# Mutating a nanobody against a bacterial HPr domain

The target is an HPr domain-containing protein from Enterovibrio, possibly just one domain of it.

Target sequence: MEEHVKAKVWLTGGFDLHVRPAARLARLMQGYDARVELAETVDGPWVCATRQAALVRLKLRSDYPVYIRASGQDKIAAMSVIVDCLEGVDCQQRENR

Starting nanobody, numbered sequentially along the chain: QVQLQESGGGLVQPGGSLRLSCAASGFTISSNGMGWFRQAPGKEREFVAASIWSYGITNYADSVKGRFTISTDNAKNTVYLQMNSLNSGDTAVYYCAASKSPRIFVEYSGYYNYWGQGTQVTVSS

Predicted structure:
């Protein structure tokens, strides 16, 4: 019943979603009326993008895709933001430079 | 500005082949991700193939693996989709799309802001 937009993304060049990038991502996602979740496999387990501690436990590796899904009023905008953020480890630092 | 122009569509018999072209301007395809999507009447636009050439990564929808091949001619800044062993399920308008990021490609069509106008492929006996 719940409509999701879904993505399978490759994080080429390596990506490490540790404490500070995870906190920034969680904060950004809280600004959207959407539920955004990430997983290491198509079957989950799914981790809510607003939960820093859960994000840190994900083992995102450059040689495997990450699965993302979003639902809610802002699902399209939220999907675009999370993909952009994953490209840049520090989205605000990139914008300020 | 990014501009994408598809060509090469047409009518083909089952089991036949076509090669689609997507000429790009406003960016270099070798530094970005390129994707092909298709849309059959009454259906949502679906992912077909994508590549990030600078990292040597390609991905295909399960329904086209082994039959379709994405490739490039960097001198012409053009991406191709070679389609072999075509069947009626491949009938659709085929669209070329450009990734916003050289490090990420996304199979979700709603992510892309740059699309070509599409080229019709029809498979019928």
């Amino acid at each position: 019943m719940e409509e999701h937009v879904k993505a399978k993304v490759w994080l080429t060049g390596g990506f490490d979603l540790h404490v500070r990038p995870a906190a920034r991502l969680a904060r950004l996602m809280q600004g959207y009326d959407a539920r955004v979740e990430l997983a290491e496999t198509v079957d989950g387990p799914w981790v809510c993008a607003t939960r820093q501690a859960a994000l840190v436990r994900l083992k995102l590796r450059s040689d495997y895709p990450v699965y993302i899904r979003a639902s809610g009023q802002d699902k399209i905008a939220a999907m675009s933001v999370i993909v952009d953020c994953l490209e840049g480890v520090d989205c605000q630092q990139r914008e300020n430079r | 500005q990014v501009q994408l122009q598809e060509s090469g569509g047409g009518l083909v018999q089952p089991g036949g082949s076509l090669r689609l072209s997507c000429a790009a301007s406003g960016f270099t395809i070798s530094s970005n991700g390129m994707g092909w999507f298709r849309q059959a009447p009454g259906k949502e636009r679906e992912f077909v193939a994508a590549s990030i050439w600078s990292y040597g990564i390609t991905n295909y929808a399960d329904s086209v693996k082994g039959r379709f091949t994405i490739s490039t001619d960097n001198a012409k800044n053009t991406v191709y989709l070679q389609m072999n062993s075509l069947n009626s399920g491949d009938t659709a308008v085929y669209y070329c799309a450009a990734s916003k990021s050289p490090r990420i490609f996304v199979e979700y069509s709603g992510y892309y802001n740059y699309w070509g106008q599409g080229t019709q492929v029809t498979v019928s006996s």

Every structure and binding effect described here is a computer prediction rather than a laboratory measurement.

## CDR2 and CDR3 against the target

Q: The starting nanobody is our reference. Its Ile57, in CDR2, rests on target Trp10 and Thr12, and its Phe105, in CDR3, also touches Trp10. Which way does binding move with I57S+F105R?

A: Downward, in the prediction, and no reliable pose emerges. Both mutations replace hydrophobic groups beside a tryptophan, but this step cannot separate their effects.

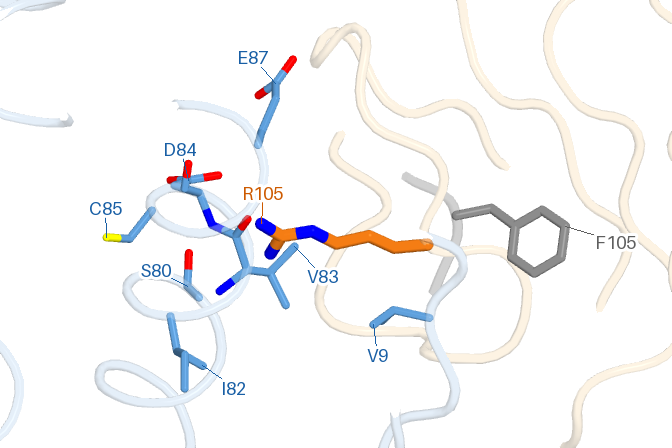
F105R laid onto the earlier pose near target Val9, Val83 and Glu87, with the old side chain gray, the new one orange and target residues blue. The close-ups each come from a single predicted structure, whose polar contacts are dashed; the text counts only contacts that most of the models share.

Q: Binder Tyr111 lies against Val83 on a target helix. Would Y111R bind any differently from the reference?

A: Yes, more weakly, by prediction, with an uncertain pose. A flexible, charged arginine probably covers the greasy valine less well than a flat ring does.

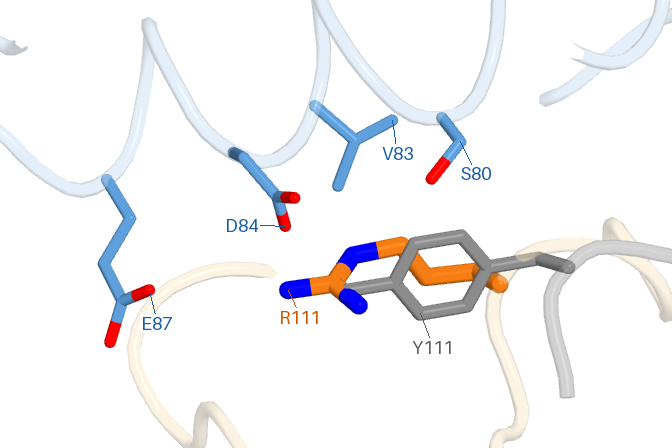
Y111R laid onto the earlier pose, with target Val83, Asp84 and Glu87.

Q: Binder Asn59 only grazes target Lys8. With N59V, would the nanobody hold on more firmly?

A: No, less firmly, the model suggests, and it cannot place the binder with confidence. So faint a contact explains little, though valine does give up an amide that could hydrogen-bond to lysine.

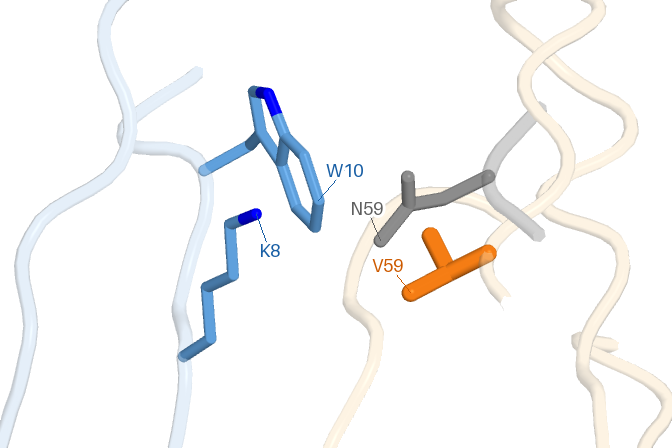
N59V with target Lys8 and Trp10.

## Position 103 and the target's loop

Q: Binder Arg103 hydrogen-bonds with target Thr12, partly backbone to backbone, and reaches the backbone of Glu87. How does R103S look for binding?

A: Poor; predicted binding deteriorates and the pose is unresolved. Serine is probably too short to bridge those two parts of the target.

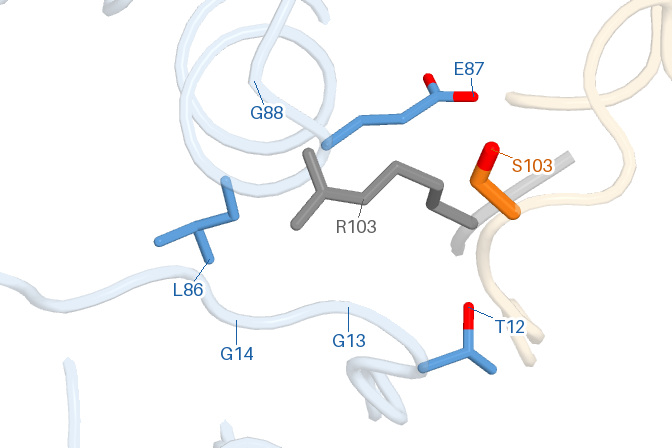
R103S with target Thr12, Gly13 and Glu87.

Q: Does R103L, at that same link to target Thr12 and Glu87, weaken binding?

A: It is predicted to, again without a dependable pose. Leucine offers more bulk than serine, but its side chain donates no hydrogen bonds, so arginine's reach and polar tip both seem to matter.

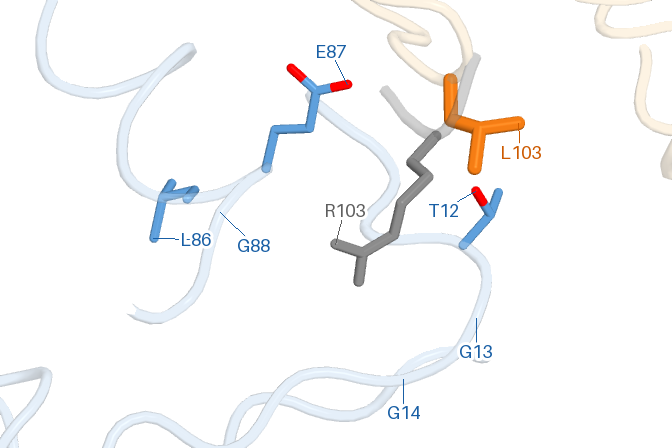
R103L laid onto the earlier pose, with target Thr12, Gly13 and Glu87.

## The CDR3 tyrosines and the target's helix

Q: Back to binder Tyr111, over target Val83. If we make Y111Q, do we lose affinity?

A: Yes, computed affinity falls, and the placement is unclear. Glutamine is neutral, so arginine's charge is unlikely to be the whole story at this position. Both replacements lack a ring.

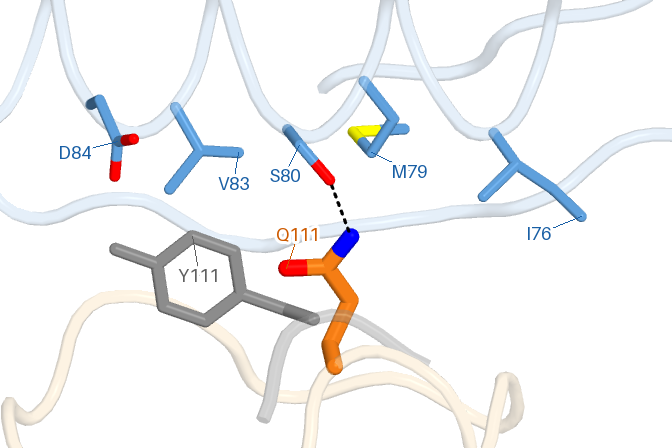
Y111Q with target Ser80, Val83 and Asp84.

Q: Y111F removes only the hydroxyl from the ring that touches target Val83. Where does binding go?

A: Nowhere; the prediction stays about flat, and the reference stands. The pose is uncertain, but comparison with arginine and glutamine suggests that the ring counts for more than the hydroxyl.

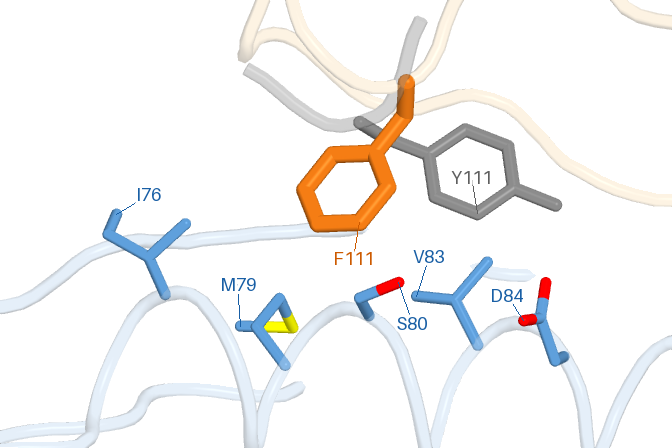
Y111F with target Met79, Ser80 and Val83.

Q: Binder Tyr108 sits against target Val5, Ala7 and Met79, with Tyr111 nearby on Val83. Would Y108A+Y111F change binding relative to the reference?

A: Yes, it is modelled as weaker, with no trustworthy pose. Since Y111F alone makes little difference, Y108A is the likely cause: a methyl group cannot cover the hydrophobic patch that tyrosine does.

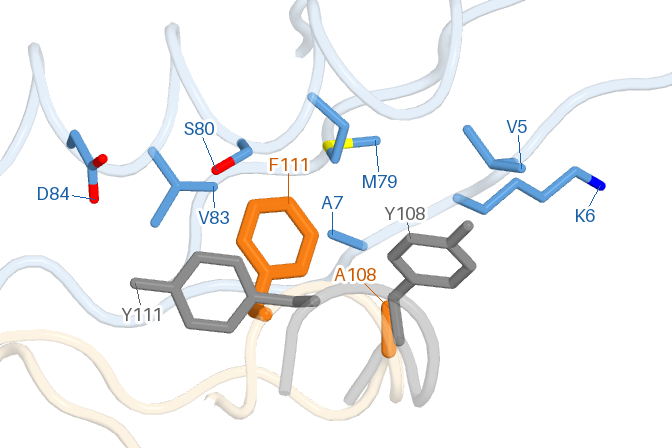
Y108A+Y111F laid onto the earlier pose, with target Val5, Ala7, Met79 and Val83.

## The Trp10 patch and the helix face

Q: Binder Ile57 touches target Trp10 and Thr12. With I57S on its own, would the grip be firmer?

A: Yes, far firmer in the prediction, and this becomes the reference. The pose shifts. Ser57 still touches Trp10, binder Ile52 and Tyr55 join it there, and Asn59 gains a hydrogen bond to target Lys8. In exchange, Tyr55 leaves Thr12, and Arg103 loses its backbone hydrogen bonds to that residue.

The smaller side chain plausibly lets CDR2 settle around the tryptophan. The result also points to F105R as the liability in the first step.

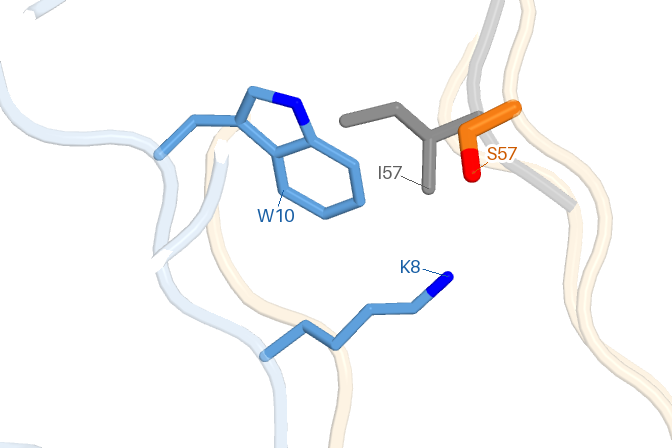
I57S with target Lys8 and Trp10, the old binder laid onto the new pose.

Q: In the new reference, binder Ser57 touches target Trp10 and Ser101 hydrogen-bonds to target Glu87. What is the outlook for S57R+S101L?

A: Very poor; computed binding drops sharply and no convincing pose is found. Arginine may crowd Trp10 or repel Lys8, and leucine cannot make serine's side-chain hydrogen bond. Either or both could be responsible.

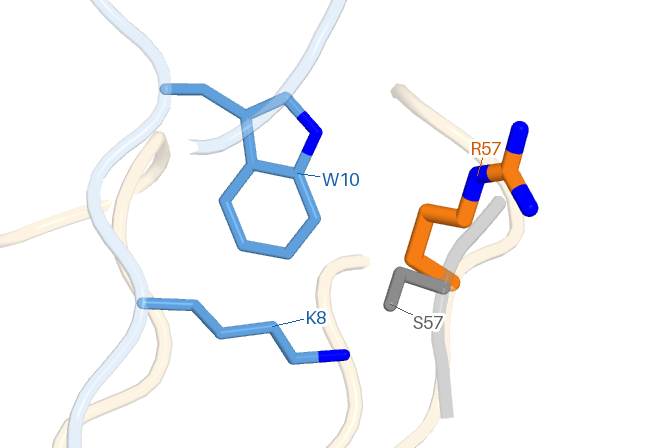
S57R laid onto the earlier pose, with target Lys8 and Trp10.

Q: Binder Tyr108 now lies along Ile76, Met79 and Ser80 of the target's helix. Does Y108N weaken binding?

A: Yes, severely, according to the model, which leaves the pose in doubt. Asparagine is short and polar, probably a poor cover for isoleucine and methionine.

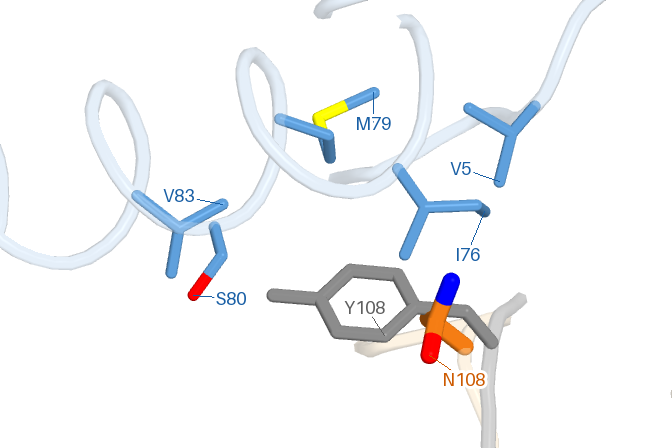
Y108N laid onto the earlier pose, with target Ile76, Met79 and Ser80.

Q: Binder Ser57 sits against target Trp10. Does S57Y cost us affinity?

A: Yes, predicted affinity falls. Tyr57 still touches Trp10, and binder Tyr55 regains target Thr12. However, Arg103 loses a salt bridge to target Glu87, and Phe105 loses contact with target Ala7. Bulk at 57 seems to disturb how CDR3 sits, which fits serine's advantage over isoleucine too.

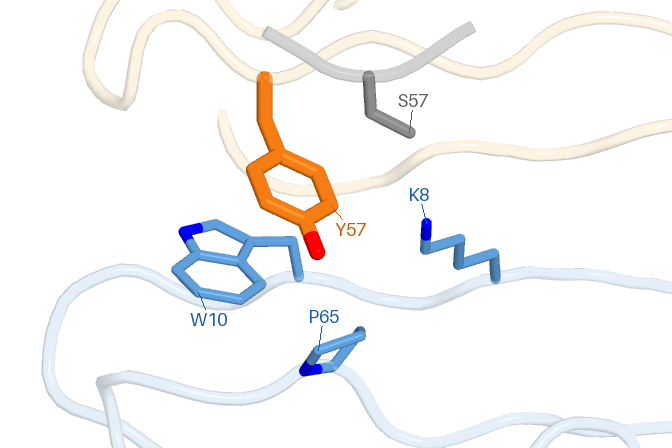
S57Y with target Lys8, Trp10 and Pro65.

Q: Returning to binder Tyr108, on target Ile76, Met79 and Ser80, which direction does Y108R take binding?

A: Steeply downward, by prediction, with no settled pose. Arginine has the length that alanine and asparagine lack, so size alone appears insufficient. This patch probably prefers a broad, uncharged ring.

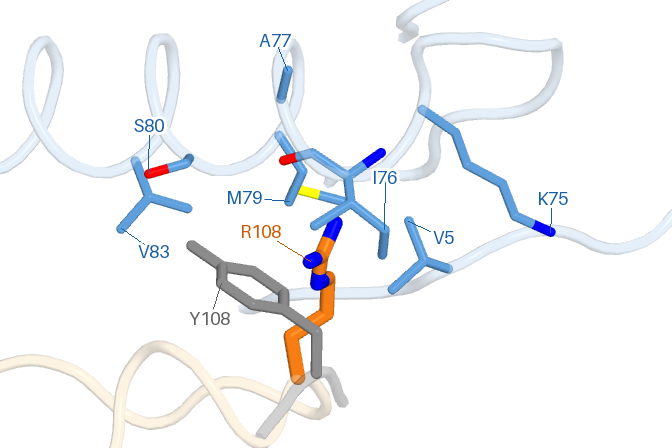
Y108R laid onto the earlier pose, with target Lys75, Ile76 and Met79.

## Along the target's strand, from Val5 to Trp10

Q: In the reference, binder Arg103 hydrogen-bonds to the backbone of target Trp10, lies against Trp10, Thr12 and Glu87, and forms a salt bridge with Glu87. Would R103F bind differently?

A: Yes, much more weakly in the model, and the pose cannot be pinned down. Phenylalanine offers packing surface but no charge or side-chain hydrogen bonds, which this site appears to need.

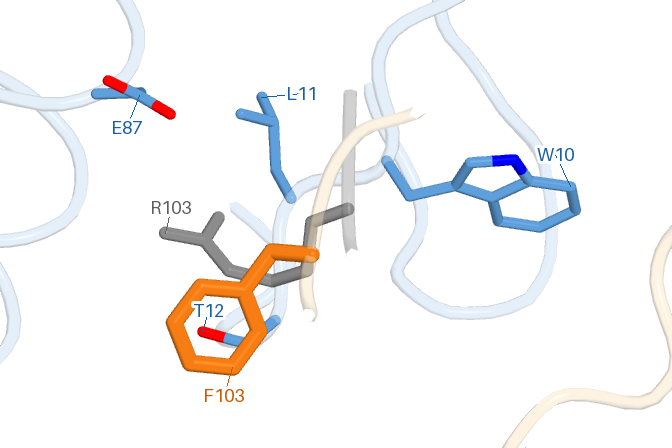
R103F with target Trp10, Thr12 and Glu87.

Q: Binder Tyr55 rests on target Trp10, while Arg103 links Trp10, Thr12 and Glu87. Would Y55I+R103K give a firmer hold?

A: No, a far looser one is expected, with no reliable pose. Lysine keeps the charge but lacks arginine's flat fan of hydrogen-bond donors, and isoleucine removes a ring beside Trp10. Neither is tested alone, so the cause stays open.

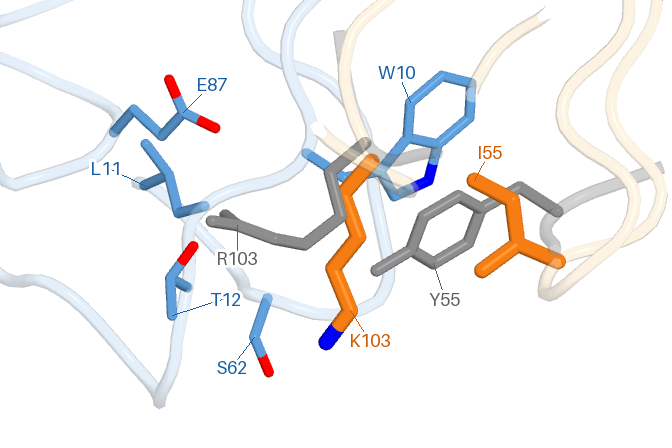
Y55I+R103K with target Trp10, Thr12, Ser62 and Glu87.

Q: How does Y55R look, again changing the binder tyrosine that touches target Trp10?

A: Promising: predicted binding improves, and this is the new reference. Arg55 also rests on Trp10, so the contacts alone do not explain the gain. One possibility is a cation–π attraction between its positive charge and the tryptophan ring.

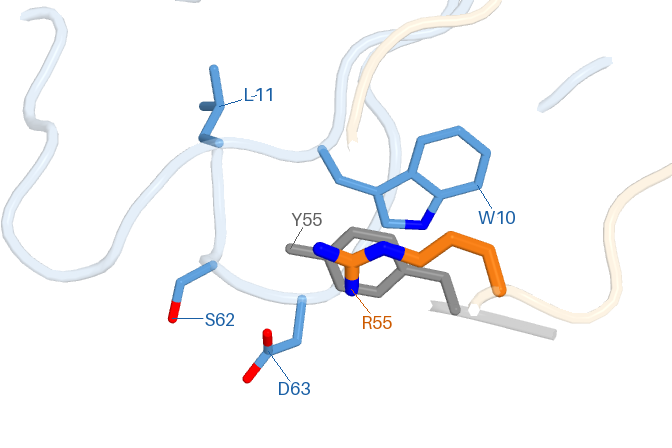
Y55R with target Trp10, Ser62 and Asp63.

Q: Binder Ile104 nestles against target Val9, Val83 and Glu87, while Glu107 touches target Lys6 and hydrogen-bonds to its backbone. Does I104V+E107D weaken binding?

A: No, it greatly strengthens predicted binding, and both mutations join the reference. Val104 keeps the same three partners, and Asp107 keeps its bonds to Lys6 while adding contact with target Val5. Binder Ser101 and Tyr108 gain hydrogen bonds to target Glu87 and Ser80, respectively, while binder Val106 loses touch with target Ala7.

Each mutation trims one carbon while preserving the chemistry, which may let CDR3 sit more snugly. Their separate contributions are unknown.

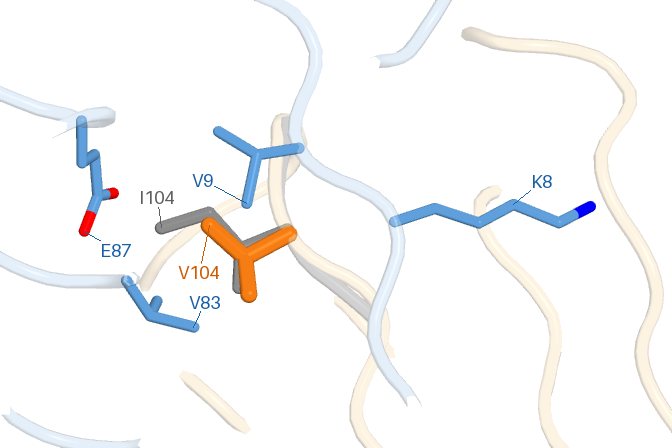
I104V with target Lys8, Val9, Val83 and Glu87.

## What this target wants from a binder

The best design overall carries Y55R+I57S+I104V+E107D. It is predicted to bind far better than the starting nanobody, with a confidently modelled interface.

Final sequence: QVQLQESGGGLVQPGGSLRLSCAASGFTISSNGMGWFRQAPGKEREFVAASIWSRGSTNYADSVKGRFTISTDNAKNTVYLQMNSLNSGDTAVYYCAASKSPRVFVDYSGYYNYWGQGTQVTVSS

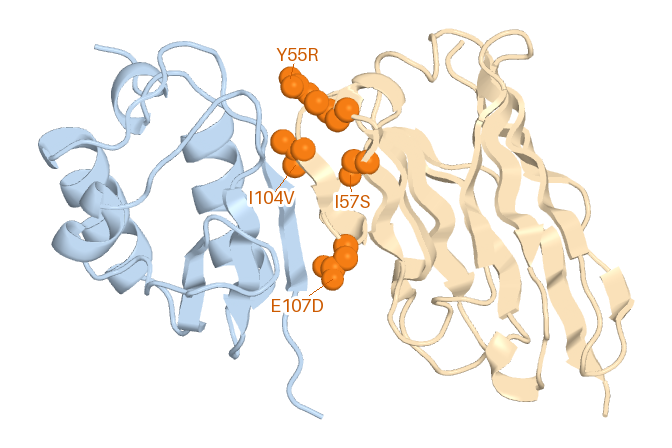
The whole final complex, with the target pale blue, the binder pale orange and side chains that differ from the start as orange spheres.

The predictions favor a CDR3 that runs along the target's strand, with binder Arg103, Phe105 and Asp107 pairing backbone to backbone with target Trp10, Lys8 and Lys6. Arginine is preferred at 103, probably for its reach and hydrogen-bond donors, and phenylalanine appears preferable to arginine at 105. The shorter hydrophobic Val104 and acidic Asp107 are favored as a pair.

On the target's helix, the predictions favor aromatic rings. Binder Tyr108 covers target Ile76 and Met79 and bonds to Ser80. Binder Tyr111 covers target Val83 and, like Ser101, hydrogen-bonds to target Glu87. Phenylalanine at 111 looks tolerable, though it is tried only in the starting background.

In CDR2, they favor Ile52, Arg55 and a small Ser57 gathered around target Trp10, with Ser57 and Asn59 offering hydrogen bonds to target Lys8. They disfavor bulk at binder position 57, valine at 59, serine or hydrophobic side chains at 103, and the loss of either ring at 108 or 111.